# Designing a minibinder against a CP4-6 prophage protein

The starting design is a helical minibinder of 74 residues that rests its third and fourth helices against a site made mostly of loops on its target, a CP4-6 prophage protein from Enterobacterales.

Target: MRLPHCILTAAILVFASTAHALPNMWTSGFGQGVTEYLITSPEKVVFNLNCTGNPDEQNILQHSVYLTLPDGTSVNSSNDGTEITVVIDNSQYQLPSFLGWRNGDNAWVSFINALAQAATFDVYVNDNKVGTFSPGLKNTQKELSDLSGCRTIHYSD

Starting design: DEEFLRFLRRLLAMGGASAAEQFPPDAHRRLVRIYRRARREGDYDLMREVIEIMDAAAALFEEHGLKFGSDDQQ

A model of the two together, with the target as the first chain:
């Protein structure tokens, strides 16, 4: 690499995607051990799937979903008082509040597997629909082709 | 919260279908709330205790054909 810290390419793609993103098109970036997958709805909701390689203090990879609503309000799946539900093919995926336990990890993996094959999905926050995302199967399979960094490792200590 | 966790540990130690049936219907919700508070306060021992209870509860419920933590999980 001729220029040290050329994270600008990933950051530029992320910023360009958030500033003038085409609706319904997955984009991604990687920096500081985190992969972000972003898609913007026609309603201007930004859906951000964050997959981290940086364990927390409990040695758990806390992946999350983060939404930016059109009014600028930020919503995270791990925050108190916030329930994010993704609906794919009439199946509801209530996102776990945290990972590191058996059913939370299984729910997350089920969600990730369904999302990677979703031509369209609806997102609800606390039972209120905030947006519909329609990347189509081709864009989804291309951009979400390898979510190995978003999976959980069930541990049995 | 300590009394609640102690009660759940007693049920888990007892085991069996009766223990699963005696789990409070809101146990998952209350455990999540305790975990979130422990995380805000940096109480890592409590966070670990909650995780251990939730894993044990998931195993107990599954052994008896039940699902801990979701009524609508398909």
């Amino acid at each position: 690499m001729r220029l040290p810290h050329c994270i600008l390419t990933a950051a530029i793609l992320v910023f360009a995607s958030t500033a003038h993103a085409l609706p319904n098109m997955w984009t991604s970036g990687f920096g500081q051990g985190v992969t972000e997958y972003l898609i913007t709805s026609p309603e201007k909701v930004v859906f951000n799937l964050n997959c981290t390689g940086n364990p927390d203090e409990q040695n758990i990879l806390q992946h999350s979903v983060y939404l930016t609503l059109p009014d600028g309000t930020s919503v995270n799946s791990s925050n108190d008082g916030t329930e994010i539900t993704v609906v794919i093919d009439n199946s509801q995926y209530q996102l776990p509040s945290f990972l590191g336990w058996r059913n939370g990890d299984n729910a997350w993996v089920s969600f990730i597997n369904a999302l990677a094959q979703a031509a369209t999905f609806d997102v609800y926050v606390n039972d209120n629909k905030v947006g519909t995302f329609s990347p189509g199967l081709k864009n989804t399979q291309k951009e979400l082709s390898d979510l190995s960094g978003c999976r959980t490792i069930h541990y049995s200590d | 919260d300590e009394e609640f966790l102690r009660f759940l540990r007693r049920l888990l130690a007892m085991g069996g279908a009766s223990a699963a049936e005696q789990f409070p219907p809101d146990a998952h919700r209350r455990l999540v709330r305790i975990y979130r508070r422990a995380r805000r306060e940096g109480d890592y021992d409590l966070m670990r205790e909650v995780i251990e209870i939730m894993d044990a509860a998931a195993a107990l419920f599954e052994e008896h054909g039940l699902k801990f933590g979701s009524d609508d999980q398909q």

Binder residues H28, V32, Y35, I51, M54, D55 and F68 gather around two aromatic target residues, F98 and W101. Binder R36 and R40 form salt bridges with target D80, and binder E62 forms one with target R102. All structures and effects on binding here are computational judgments, not measurements.

1. What does D55→Q + E62→Y do in helix 4? The modelled interaction gets much weaker, so the starting design stays. D55 lies against target W101 and hydrogen-bonds to the backbone of target R102, whose charge E62 balances. With both acids replaced, the binder cannot be placed reliably, and the two effects cannot be separated.

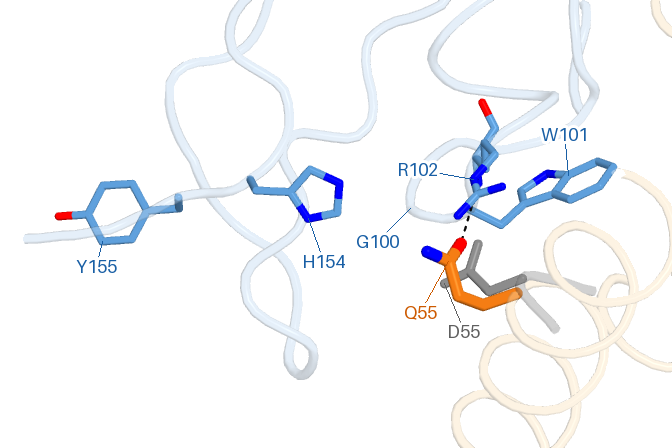
D55→Q, with the old side chain gray, the new one orange and target residues, including W101 and R102, blue. These views use one predicted model apiece and draw its polar contacts as dashes; only those that persist from model to model count as bonds in the text.

2. How does I51→S, also in helix 4, fare? It is a far poorer predicted binder and is dropped. Isoleucine touches both target F98 and W101, whereas the serine design has no dependable pose. A small polar side chain probably leaves those rings poorly covered.

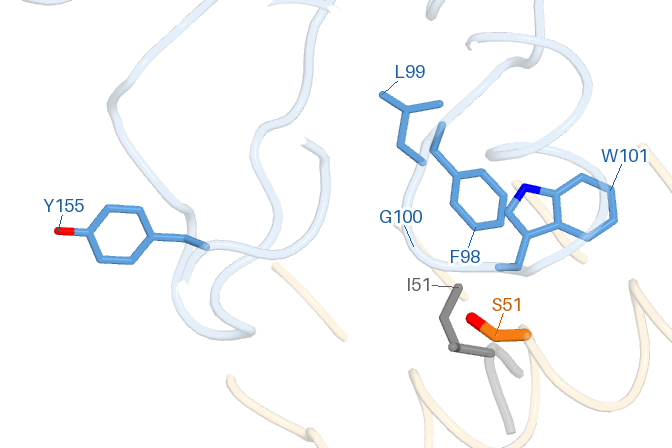
I51→S beside target F98, G100 and W101.

3. What comes of H28→E + I51→L? The modelled interface improves greatly, making this the best design so far. E28 in helix 3 meets target W101 as histidine does, and L51 keeps isoleucine's partners, target F98 and W101. These unchanged contacts neither explain the gain nor show which replacement supplies it.

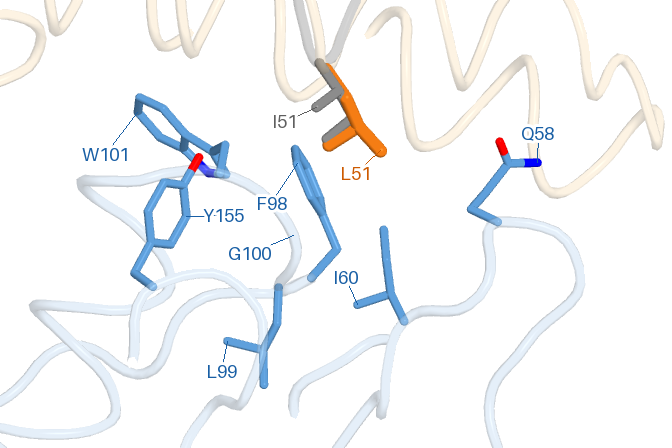
I51→L among target Q58, I60, F98 and W101.

4. What happens with L51→K? This design is expected to be a much weaker binder, and leucine stays. No convincing bound arrangement emerges. Lysine would bring a charge to the spot where leucine meets target F98 and W101, and burying it there is likely costly.

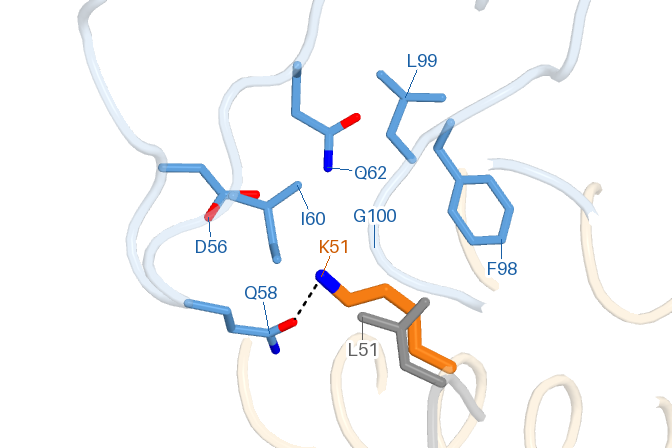
L51→K with target D56, Q58, I60 and F98.

5. Does R48→K in helix 4 make a difference? Predicted binding is about the same, so arginine remains. Both side chains are positive and only graze target Q58, which may be why the exchange matters so little.

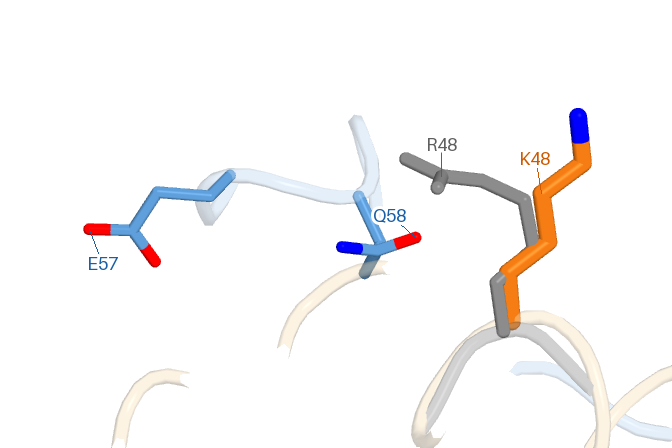
R48→K near target E57 and Q58.

6. What about R36→L + L51→F? The modelled interface deteriorates sharply, and neither is kept. In helix 3, L36 rests on target S78, giving up arginine's salt bridge to target D80 and hydrogen bond to S97. F51 touches target Q58, F98 and G100 but leaves W101. Lost polar contacts, added bulk or both could be responsible.

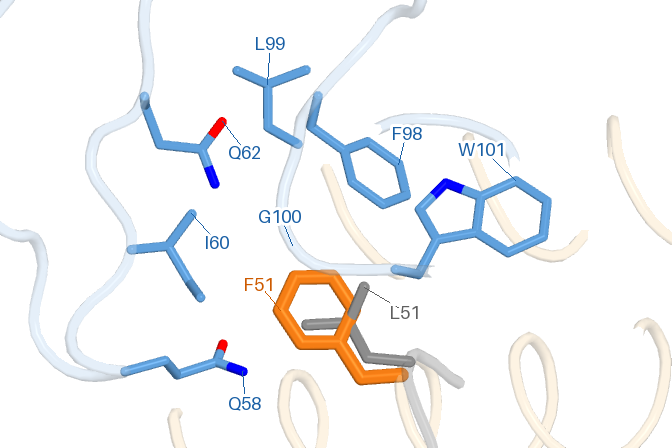
L51→F among target Q58, F98, G100 and W101.

7. How does M14→Q + V32→A compare? It is a better predicted binder, and both replacements carry forward. Position 14, in helix 1, has no lasting contact with the target in either form. In helix 3, the smaller A32 still touches target F98. The contacts offer no clear reason for the gain.

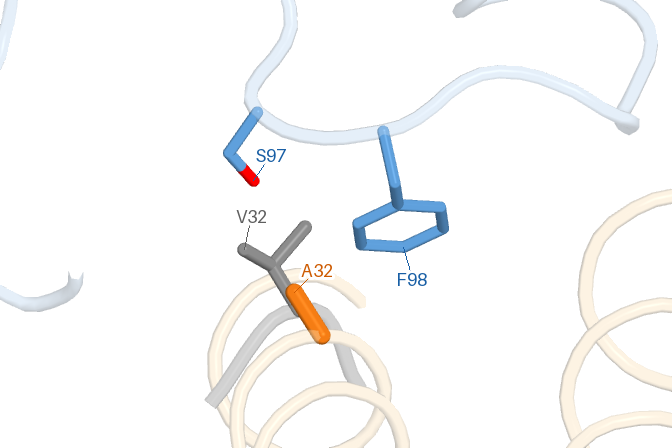
V32→A beside target S97 and F98.

8. What is the effect of R36→H? The modelled interaction gets stronger, giving a new best design so far. Histidine loses the salt bridge to target D80 but still lies against it, keeps a hydrogen bond to target S97, and adds packing against S97 and F98. Its compact, polar ring may fit these loops more closely than a long arginine.

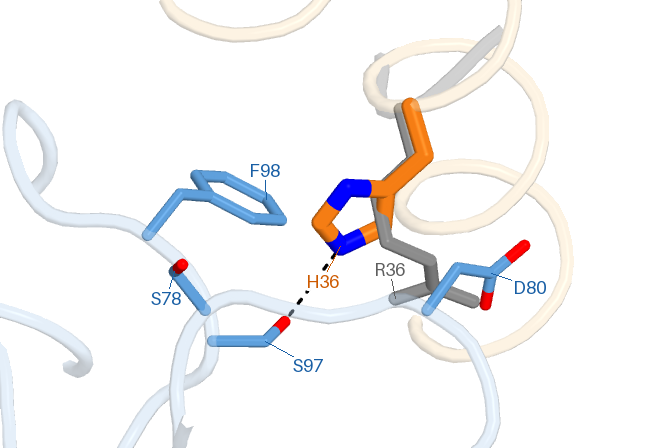
R36→H with target S78, D80, S97 and F98.

9. Where does M47→H + A58→N in helix 4 lead? It yields a far poorer predicted binder with no trustworthy placement, and is discarded. M47 normally leans on target Q58, and A58 sits against target W101 and R102. Both replacements add polarity, and asparagine needs more room, so either might disturb the fit.

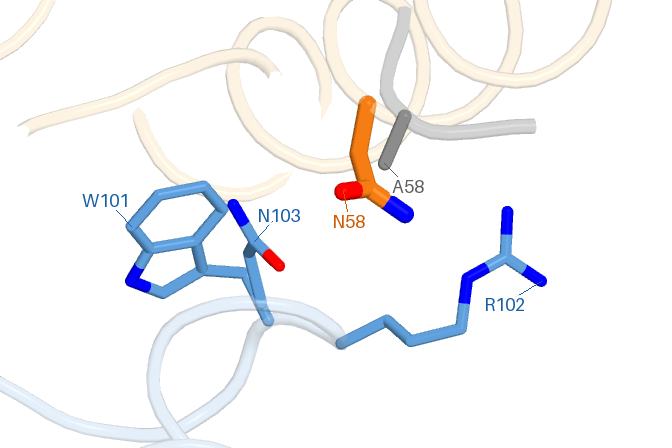
A58→N beside target W101, R102 and N103.

10. What does F68→I do in the loop after helix 4? The modelled interaction gets weaker, so phenylalanine stays. F68 lies against target W101, and its backbone hydrogen-bonds to target N103. Isoleucine holds neither contact, which suggests that being hydrophobic is not enough here.

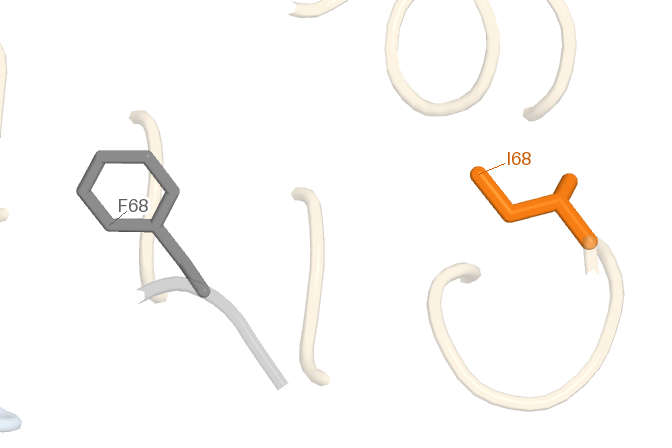
F68→I, with the old binder laid onto the new pose and no target residue near enough to draw.

11. And F68→A? This is expected to be a weaker binder too, and is set aside. Alanine loses the contacts with target W101 and N103, and a new backbone hydrogen bond from binder A58 to target R102 does not compensate. The aromatic ring probably helps anchor the loop.

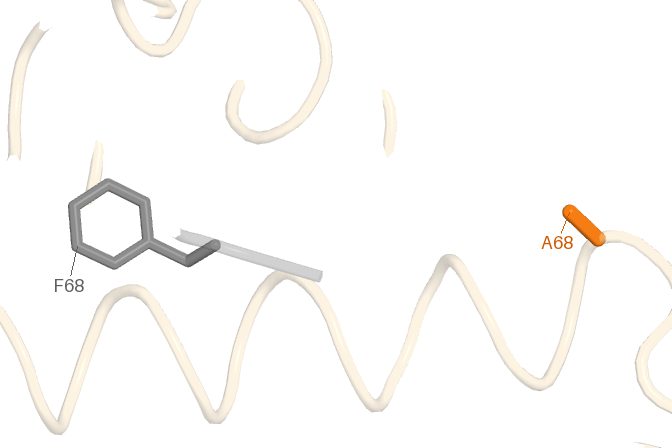
F68→A, with the old binder overlaid on the new pose and no target residue within drawing range.

12. What follows from R48→E + D55→F? The modelled interface deteriorates severely, and the pair is dropped. The binder's position becomes uncertain. R48 only brushes target Q58, while D55 engages target W101 and the R102 backbone, so losing aspartate seems the likelier cause, although the charge reversal could contribute.

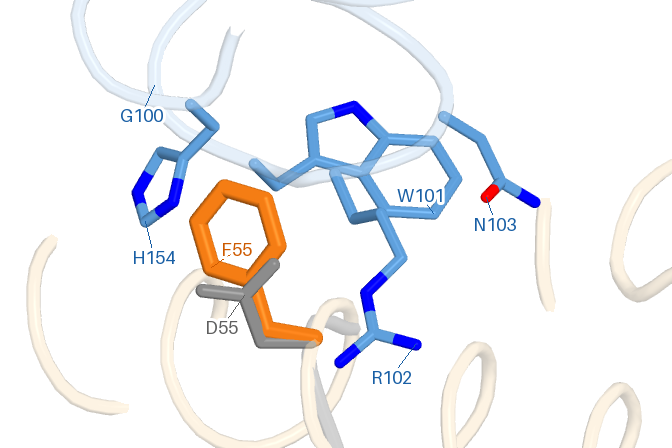
D55→F, laid onto the earlier design's pose, near target W101, R102 and N103.

13. How does E28→R turn out? It is a much poorer predicted binder, so glutamate remains. Arginine leaves target W101 for a salt bridge with target E83 and a hydrogen bond to S97. Binder H36 loses its hold on target D80 and S97, while binder R33 reaches D80 and binder Y35 bonds to target D56. The new polar contacts apparently displace a more favorable arrangement of helix 3.

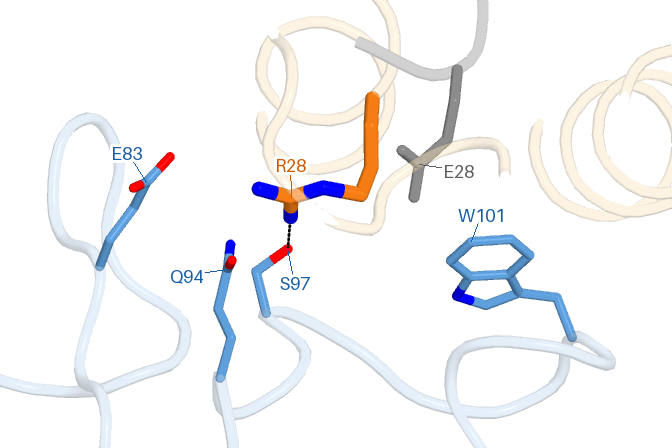
E28→R with target E83, Q94, S97 and W101.

14. Does going back with A32→V matter? The modelled interaction is essentially unchanged, and alanine stays. Both residues touch target F98. This hints that the gain in design 7 owes more to Q14, although the binder now also carries H36.

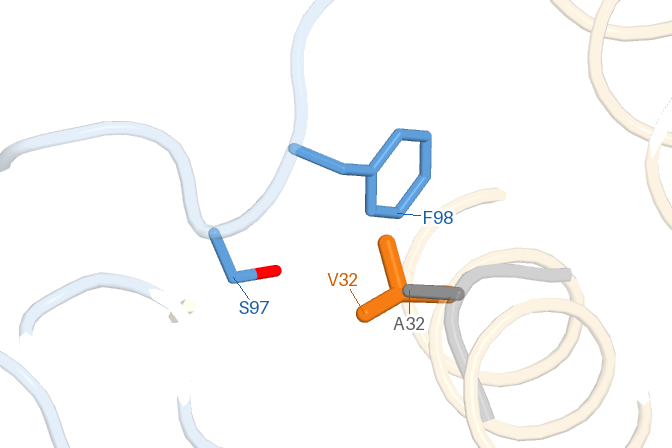
A32→V next to target S97 and F98.

15. What does Y35→N + H36→M bring in helix 3? The modelled interaction gets far weaker, and neither is adopted. N35 still touches target F98, but M36 keeps only target D80, losing S97 and F98. Binder R39 trades the target S78 backbone for a salt bridge with target D56, and binder R40 loses its bridge to D80. Either missing ring may help seat the helix.

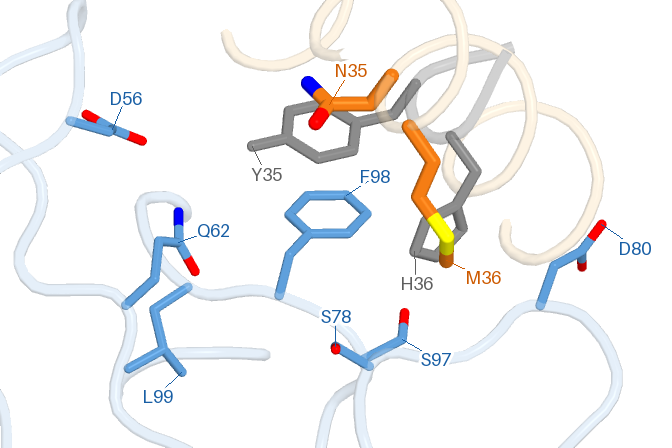
Y35→N + H36→M among target D56, S78, D80, S97 and F98.

16. How does H36→F + L51→F do? It is expected to be a far weaker binder and is not kept. F36 meets target Q62, S78 and F98 but lacks the hydrogen bond to S97, while F51 adds target Q58, I60 and G100. The binder shifts and, despite other new contacts, its R39, R40 and D55 lose their links to target S78, D80 and W101, respectively. The larger rings may push it out of register.

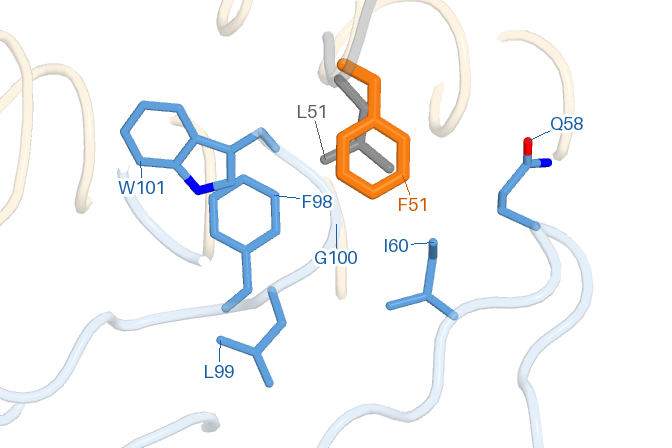
L51→F with target Q58, I60, F98 and W101.

17. What results from L51→Y + D55→T? The modelled interface deteriorates greatly, so both are discarded. No reliable pose remains to inspect. Tyrosine may crowd leucine's place against target F98 and W101, and threonine may fail to reproduce aspartate's hydrogen bond to the target R102 backbone.

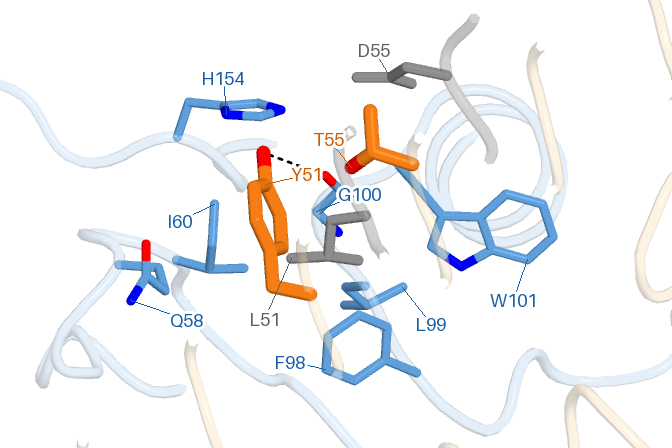
L51→Y + D55→T near target F98, G100, W101 and H154.

18. What happens with H36→R + A59→D? The result is a far poorer predicted binder, which is set aside. In helix 4, D59 forms a salt bridge with target R102, which alanine hardly reaches. R36 exchanges histidine's packing for hydrogen bonds to the target S78 and S97 backbones. The binder moves, gaining some contacts but parting its R39, R40 and L51 from target S78, D80 and W101, respectively. The new bridge seems not to repay that rearrangement.

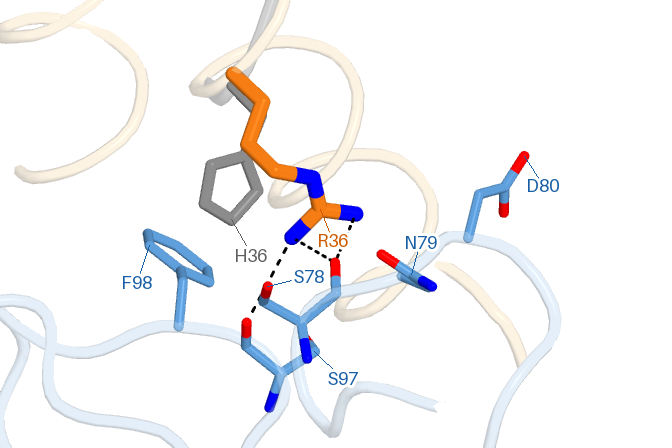
H36→R near target S78, D80 and S97, with the old binder laid onto the new pose.

19. How does R40→H + L51→F fare? The modelled interaction gets much weaker, and the best design so far stands. In helix 3, H40 loses the salt bridge to target D80 and finds no steady partner. F51 gains target Q58 and G100 but loses W101, and binder Y44 loses its backbone hydrogen bond to Q58. Every design with F51 does poorly, though none tests it alone.

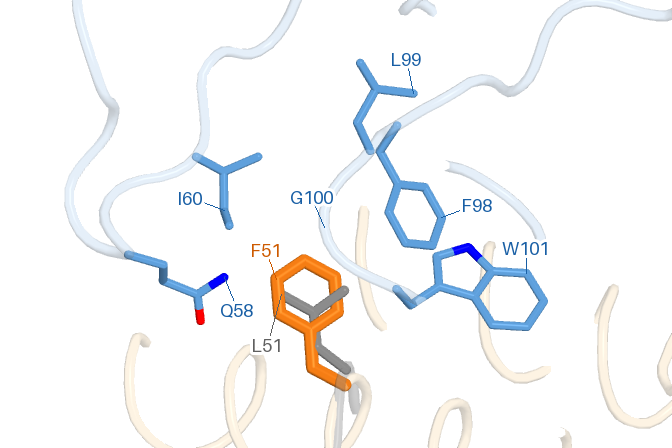
L51→F beside target Q58, F98, G100 and W101.

The best design overall is design 8, carrying M14→Q + H28→E + V32→A + R36→H + I51→L. It is a far better predicted binder than the starting design, and its interface is modelled with confidence.

Final design: DEEFLRFLRRLLAQGGASAAEQFPPDAERRLARIYHRARREGDYDLMREVLEIMDAAAALFEEHGLKFGSDDQQ

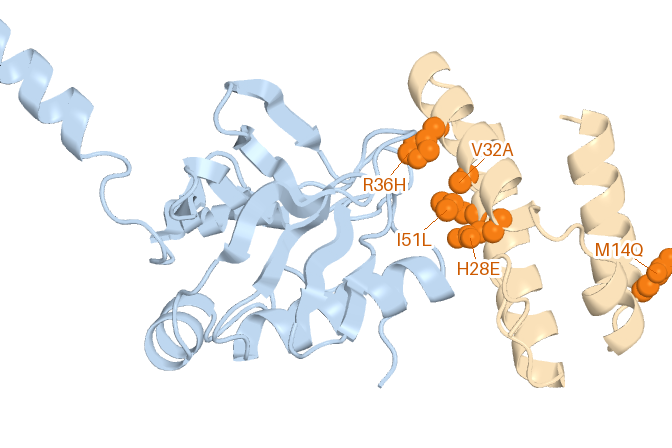
The whole final complex, with the target pale blue, the binder pale orange and side chains that differ from the start as orange spheres.

The predictions favor a binder that covers target F98 and W101 with closely fitting side chains. Binder L51 and M54 touch both rings, Y35 and either alanine or valine at 32 meet F98, and A58 and F68 meet W101. Position 51 appears to need a medium-sized aliphatic residue, and position 68 does better with phenylalanine than with isoleucine or alanine.

Around this core, the predictions favor polar residues that preserve the pose. On the binder, histidine is preferred to arginine at 36, beside target S97, and glutamate to arginine at 28, beside target W101. The best design also keeps binder R39 and R40 facing target S78 and D80, and binder D55 and E62 engaging target R102, although none of these four binder residues is tested alone.

The predictions argue against serine or lysine at binder position 51, and probably against aromatic bulk there or losing D55. They also disfavor gaining new contacts at the expense of those that seat helix 3.